Engineer: A phenylalanine on a target helix faces our small helical binder, alongside a sheet and an arginine-bearing loop. The target is the ribonuclease P protein component from Bacteroidota.

Target: MGPFSFRKSERLYKRKEIQELFEKGSSFHLYPFRVVVLRQEPPGRNHKVLISVPNRVFRKAVDRNLLKRRIREAYRLQKHKLPEGPLLLGFVYTGSKLLSFAEISQKMALAFGRIDKVLKAKRTADGTGP

Starting binder: QEKELIEKLNNKALYAKYLFSKNDSPRSRELYDRYLKAKKEGGIKELKEVVEEYIKEAEKSAEENQ

Computed backbone of the complex, before any changes:
Amino acid sequence: MGPFSFRKSERLYKRKEIQELFEKGSSFHLYPFRVVVLRQEPPGRNHKVLISVPNRVFRKAVDRNLLKRRIREAYRLQKHKLPEGPLLLGFVYTGSKLLSFAEISQKMALAFGRIDKVLKAKRTADGTGP
Amino acid sequence: QEKELIEKLNNKALYAKYLFSKNDSPRSRELYDRYLKAKKEGGIKELKEVVEEYIKEAEKSAEENQ
Repeated sequence: MGPFSFRKSERLYKRKEIQELFEKGSSFHLYPFRVVVLRQEPPGRNHKVLISVPNRVFRKAVDRNLLKRRIREAYRLQKHKLPEGPLLLGFVYTGSKLLSFAEISQKMALAFGRIDKVLKAKRTADGTGP
Repeated sequence: QEKELIEKLNNKALYAKYLFSKNDSPRSRELYDRYLKAKKEGGIKELKEVVEEYIKEAEKSAEENQ
């Protein structure tokens, strides 16, 4: 409905789709995230995002759930800035600290800018053969 | 060509790490440490061998915990 909603259909949870994202996607590290991105082909209806906080570093579920909520909220508020042509996205938390919502939001914004650059580079490489 | 293969291997390692994210264990830590060492110090052959073992164990672990 609104540009800031976050529906169940926007969640990436199917194992084959997650595997496709990691195997075919482009990845980069921008603290506190390892980001993976893949353009959906054929295009789906909406972006799908995976948010992962590993339990090795955050052994308490309450801490992991807090980080997931902060990341999800930052994504929800900023996802309208993503390019059209729906994406599969992964945000894997790589930090050891429980970053605040403000810090996560700032880093998410930087990650979105880099996603655009990565997608443009991928498109050029696919269009130019030897 | 070697750069592209290394990228694919690192993507597989990232997927393996994701699969282990809910099932951390001494085994998963050992495999990740071996991956990091191979990435830093090993050649591409060693990296491939470690990553193949890492993803195999991660997939096995994910199936056991579904």

Analyst: All structures and binding outcomes here come from computation, with nothing measured. Substitutions are always in the binder, and the residues they touch are the target's. Each step is compared with the parent sequence, the best design so far.

Engineer: Take Lys22→Ile. The lysine's backbone hydrogen-bonds to Asn55. Does the variant hold on as well?

Analyst: No, less well in the prediction, and without a reliable docked position. Isoleucine has the same backbone atoms, so the old contact does not explain this.

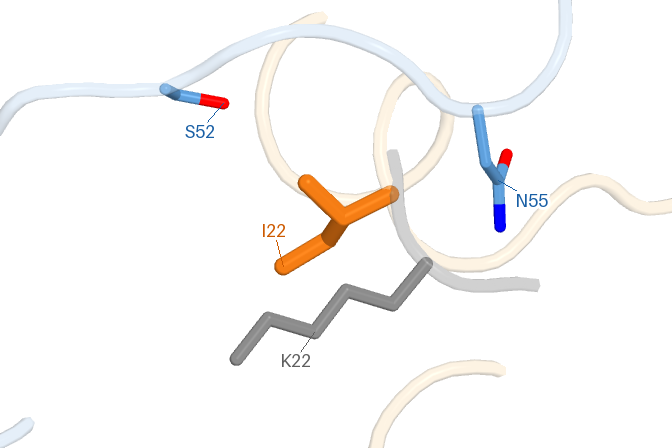
Lys22→Ile near target Ser52 and Asn55, with the old side chain gray, the new one orange and target residues blue. Throughout, dashed lines are the polar contacts of just the one model drawn; the text follows the consensus of the predictions, so the two can differ.

Engineer: Tyr18 rests against Ile18, Phe22, Leu50 and Ser52. True or false: Tyr18→Glu binds less tightly.

Analyst: True, as modelled, and its placement is uncertain. A carboxylate probably suits this mostly hydrophobic patch poorly.

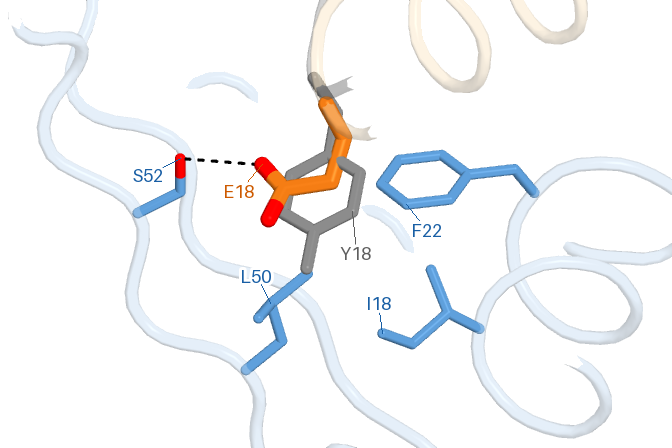
Tyr18→Glu with target Ile18, Phe22, Leu50 and Ser52.

Engineer: Lys17→Tyr + Ile44→Val changes first- and third-helix residues with no lasting contact. Weaker or stronger partner?

Analyst: Stronger, the model suggests, so both enter the parent sequence. Tyr17 lies against Pro54 and Val92, while Val44 stays clear. Binder Asp24 gains a salt bridge to Arg59 and binder Tyr32 meets Arg56, though binder Lys39 nears the like-charged Arg34. The ring covering nonpolar surface is a plausible cause, but it is not isolated.

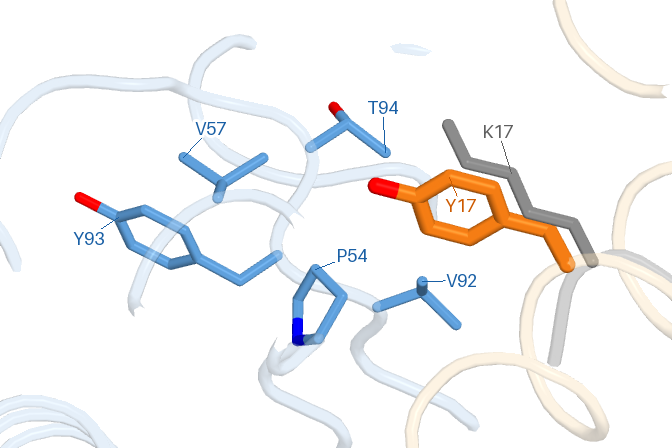
Lys17→Tyr near target Pro54, Val92 and Thr94.

Engineer: In Tyr17→Arg + Arg29→Lys, the tyrosine covers Pro54 and Val92, and the second-helix arginine leans on Arg56 near Arg59. Is the hold maintained?

Analyst: No, it is predicted to be far weaker. Neither replacement keeps a contact, and binder Tyr32 and Asp33 lose Arg56. Uncovering the nonpolar patch may contribute.

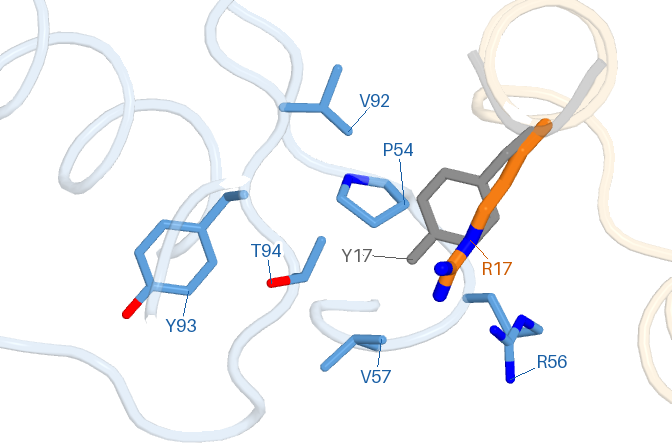
Tyr17→Arg near target Pro54, Arg56 and Val92.

Engineer: Tyr15 touches Ile18, Gln19 and Phe22, and Tyr32 touches Arg56. True or false: Tyr15→Phe + Tyr32→Ala loosens binding.

Analyst: True, by prediction. Phe15 keeps the same neighbors, while Ala32 only grazes Arg56. Either the missing hydroxyl or the missing ring could be responsible.

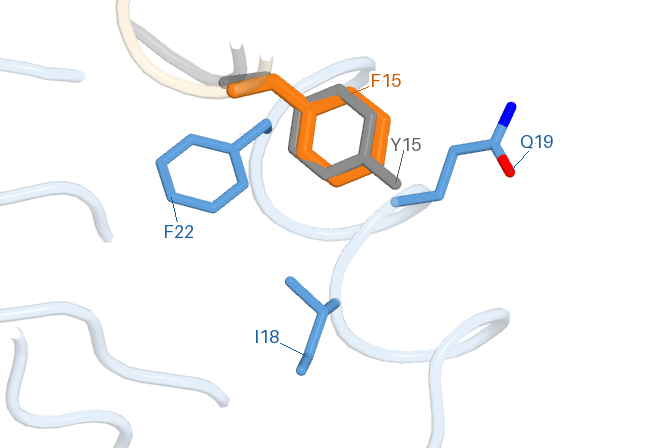
Tyr15→Phe with target Ile18, Gln19 and Phe22.

Engineer: Tyr15→Leu + Ser28→Ala replaces that same Tyr15 and a serine without regular contacts. Weaker or stronger?

Analyst: Weaker, in the model. Leu15 reaches only Phe22, and Ala28 makes no lasting contact. Binder Ser21 loses Pro54, and binder Asp24 its salt bridge. Leucine may be too small to span the target helix.

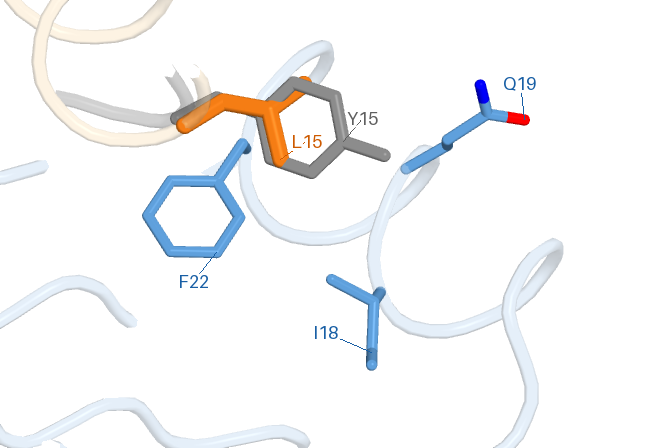
Tyr15→Leu with target Ile18, Gln19 and Phe22.

Engineer: Arg29 lies against Arg56, close to the positive Arg59. Does Arg29→Gln hold on as well?

Analyst: Yes, about as well computationally, so the parent sequence stays. Glutamine still meets Arg56, and removing the like charge brings no evident gain.

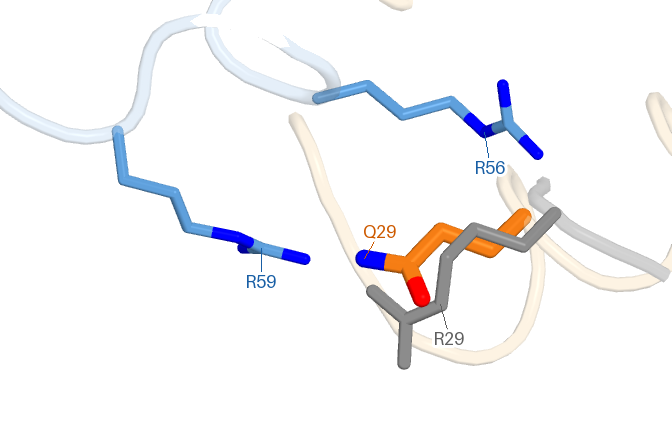
Arg29→Gln with target Arg56 and Arg59.

Engineer: Phe20 brushes Asn55, and Asp33 forms a salt bridge with Arg56. True or false: Phe20→Tyr + Asp33→Ser binds less tightly.

Analyst: False; predicted binding is roughly equal. Neither new residue engages the target, suggesting this salt bridge is dispensable.

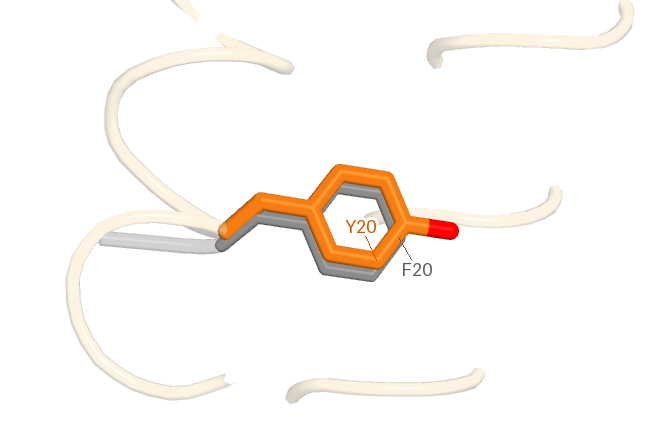
Phe20→Tyr, with no target residue close enough to draw.

Engineer: Ala13, in the first helix, has no regular target contact. Is Ala13→Gly weaker or stronger?

Analyst: Neither, as modelled, and it is not kept. Glycine also stays clear, and binder Asn11 gains a hydrogen bond to the Phe22 backbone without apparent benefit.

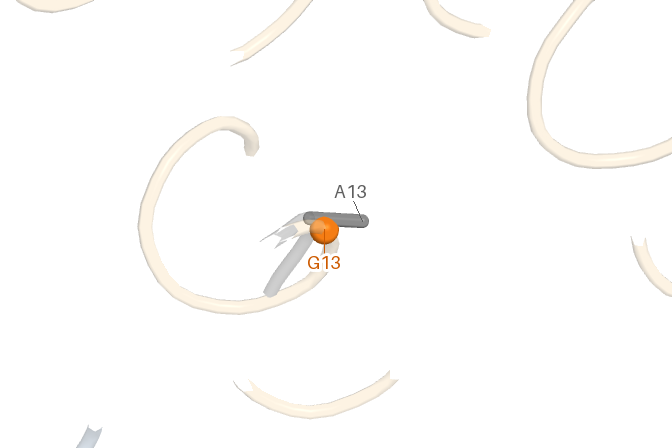
Ala13→Gly, with no target residue near enough to show.

Engineer: Loop residue Asp24 has a backbone hydrogen bond to Asn55, touches Arg56 and pairs with Arg59. Does Asp24→Tyr hold on equally?

Analyst: No, the computed hold is weaker. Tyrosine lies against all three but loses the hydrogen bond and salt bridge. Bulk seems a poor replacement for a carboxylate beside these arginines.

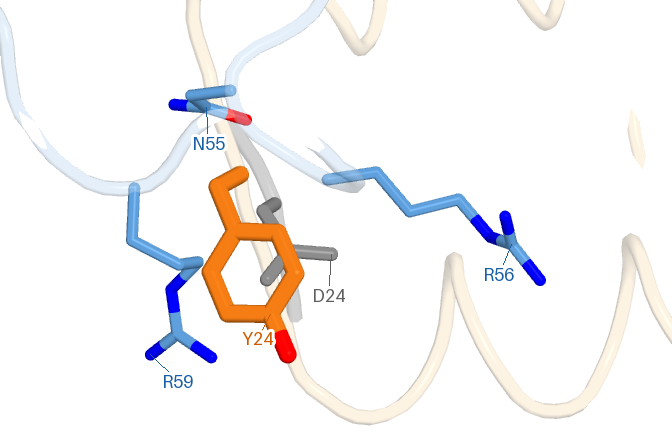
Asp24→Tyr with target Asn55, Arg56 and Arg59.

Engineer: Leu14 sits against Phe22, Arg34 and Val92. True or false: Leu14→Phe binds less tightly.

Analyst: False; it is predicted to bind more tightly and joins the parent sequence. Phe14 contacts Arg34 and Thr94. Binder Asn11 and Tyr17 gain hydrogen bonds to the backbones of Phe22 and Tyr93, respectively. The flat ring may suit the arginine and seat the helix better.

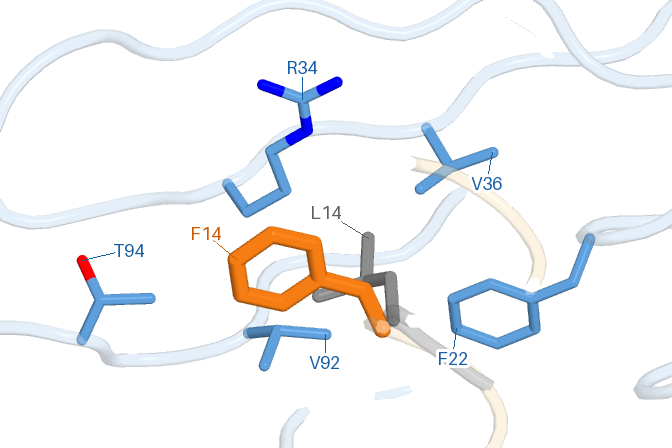
Leu14→Phe with target Phe22, Arg34, Val92 and Thr94.

Engineer: Consider Arg29→Lys + Lys39→Arg. Arg29 touches Arg56 near Arg59, and Lys39 is near Arg34. Weaker or stronger?

Analyst: Stronger, by prediction, and both carry forward. Lys29 keeps Arg56 without crowding Arg59, Arg39 remains near Arg34, and binder Tyr32 loses its packing on Arg56. Eased repulsion is a doubtful explanation, since Gln29 brought no gain. The contacts leave this unresolved.

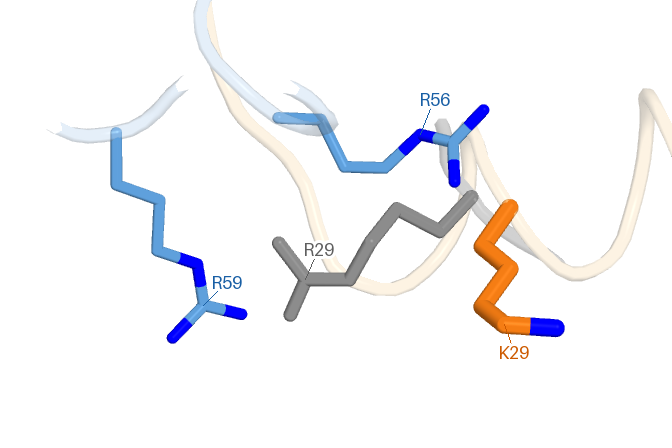
Arg29→Lys with target Arg56 and Arg59.

Engineer: Ser21 hydrogen-bonds to Ser52, touches Pro54 and bonds backbone to backbone with Asn55. Does Ser21→Ala hold on as well?

Analyst: Yes, about equally in the model, so serine stays. Alanine loses only the Ser52 bond, suggesting the hydroxyl adds little.

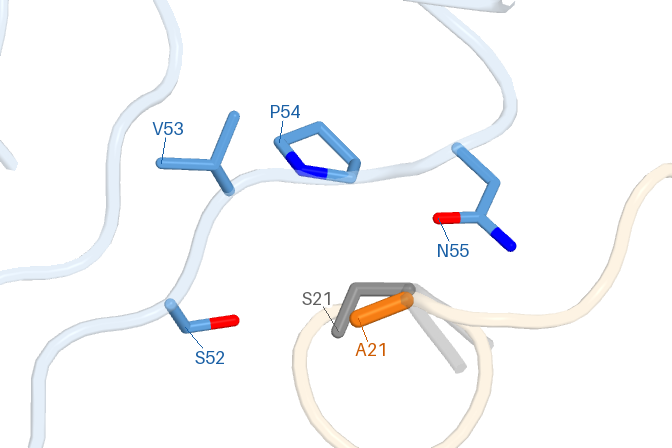
Ser21→Ala with target Ser52, Pro54 and Asn55.

Engineer: Phe14→Leu + Ser21→Ala alters that serine and the ring against Arg34 and Thr94. True or false: binding loosens.

Analyst: True, as computed. Leu14 touches Phe22, Arg34 and Val92, and Ala21 behaves as before. Binder Tyr18 and Tyr32 gain packing, but binder Tyr15 and Tyr17 lose hydrogen bonds to Gln19 and Tyr93. Ala21 alone is neutral, which points to the leucine.

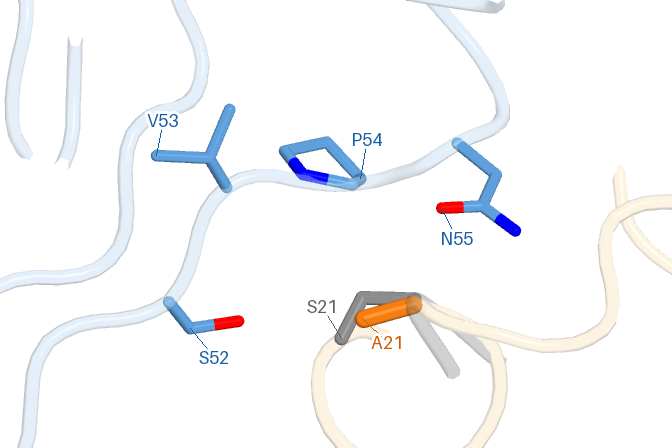
Ser21→Ala beside target Ser52, Pro54 and Asn55.

Engineer: Take Tyr15→His + Tyr17→Ile. Tyr15 covers Ile18, Gln19 and Phe22, bonding to Gln19. Tyr17 covers Pro54, Val92 and Thr94, bonding to the Tyr93 backbone. Weaker or stronger?

Analyst: Much weaker, the prediction says. His15 loses Ile18, Ile17 keeps only Pro54, and both hydrogen bonds disappear. Binder Ser21 also loses Pro54 and Asn55. The shorter side chains probably cannot bridge these surfaces, though their effects are not separated.

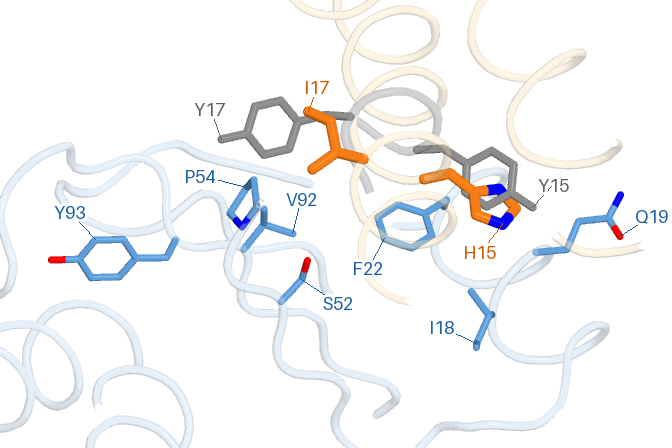
Tyr15→His + Tyr17→Ile with target Ile18, Gln19, Phe22, Pro54, Val92 and Tyr93.

Engineer: With Phe14 against Arg34 and Thr94, does Phe14→Leu alone hold on as well?

Analyst: No, the modelled hold weakens. Leucine touches Phe22, Arg34, Val36 and Val92, but misses Thr94, and binder Tyr15 loses its Gln19 bond. The ring's fit seems to matter more than having extra neighbors.

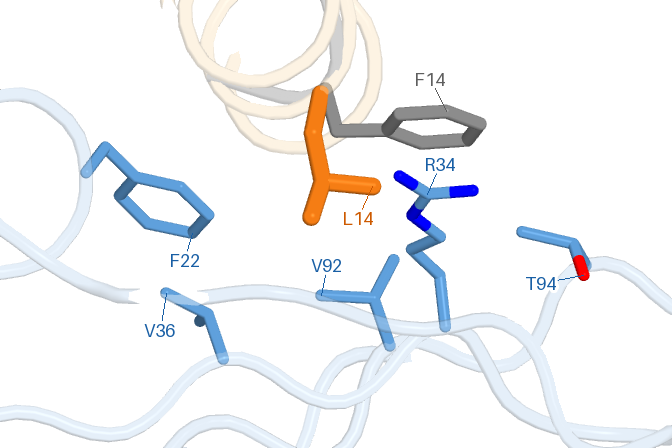
Phe14→Leu with target Phe22, Arg34, Val36, Val92 and Thr94.

Engineer: Asp24 now rests on Arg56, and Tyr32 grazes Arg56 and Thr94. True or false: Asp24→Ser + Tyr32→Gln binds less tightly.

Analyst: True, and the predicted loss is large. Ser24 only brushes Asn55, and Gln32 has no lasting contact. Binder Phe14 shifts from Thr94 toward Phe22, Ser27 and Val36, while binder Asn11 and Tyr15 each lose a hydrogen bond. Releasing Arg56 may let the interface slip, though either substitution could be responsible.

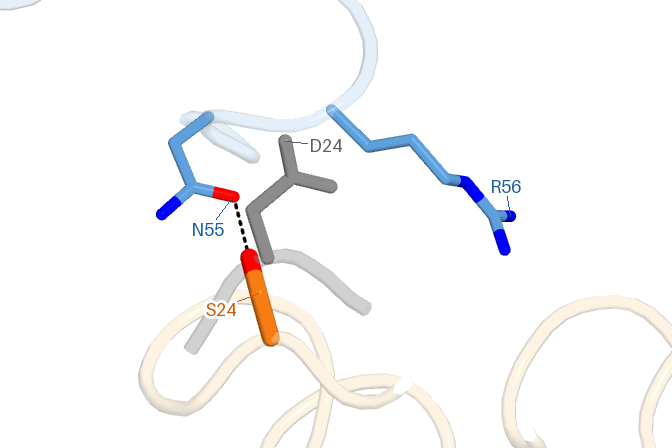
Asp24→Ser with target Asn55 and Arg56.

Engineer: Consider Glu7→Leu + Tyr17→Leu. Glu7 skims Gly25, Ser26 and Ser27; Tyr17 covers Pro54, Val92 and Thr94 and bonds to Tyr93. Weaker or stronger?

Analyst: Far weaker, as predicted by the model. Leu7 stays clear, and Leu17 keeps only Pro54 and Val92. Binder Ser21 loses its Asn55 bond, and binder Asp24 loses Arg56. Hydrophobicity alone seems insufficient at position 17, although Leu7 may contribute.

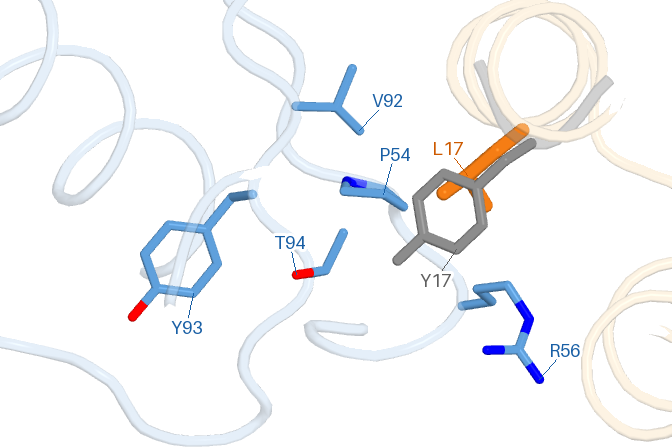
Tyr17→Leu near target Pro54, Val92, Tyr93 and Thr94.

Engineer: Which design is best overall?

Analyst: The one carrying Leu14→Phe + Lys17→Tyr + Arg29→Lys + Lys39→Arg + Ile44→Val. It is predicted to bind far better than the start, with a confidently modelled interface.

Its sequence: QEKELIEKLNNKAFYAYYLFSKNDSPRSKELYDRYLKARKEGGVKELKEVVEEYIKEAEKSAEENQ

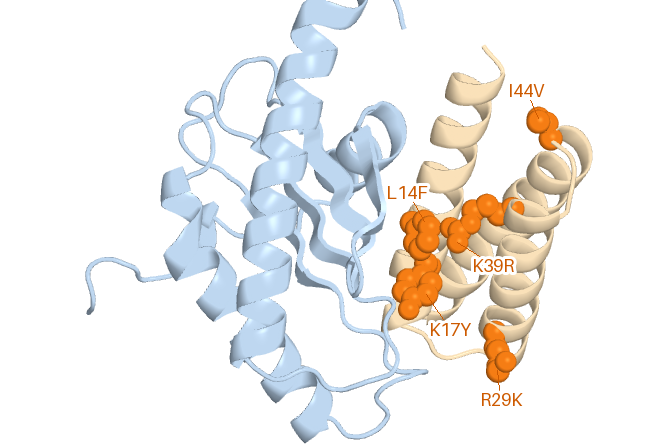
The whole final complex, with the target pale blue, the binder pale orange and side chains that differ from the start as orange spheres.

Engineer: What does this target want from a binder?

Analyst: The predictions favor an aromatic face on the binder's first helix: Phe14 against Arg34 and Thr94, Tyr15 across Ile18, Gln19 and Phe22, Tyr17 over Pro54 and Val92 with a bond to Tyr93, and Tyr18 on Ile18 and Leu50. The evidence for Tyr15 and Tyr17 comes from paired substitutions.

Around that face, the favored binder has Asn11 bonding to Ser27 and nearby backbone, backbone bonds from positions 21 and 22 to Asn55, and Asp24 beside Arg56. Binder position 21 accepts serine or alanine, and 13, 20, 29 and 33 tolerate some change. The predictions argue against shrinking the aromatics, putting charge at 17 or 18, placing isoleucine at 22, or giving up the aspartate at 24.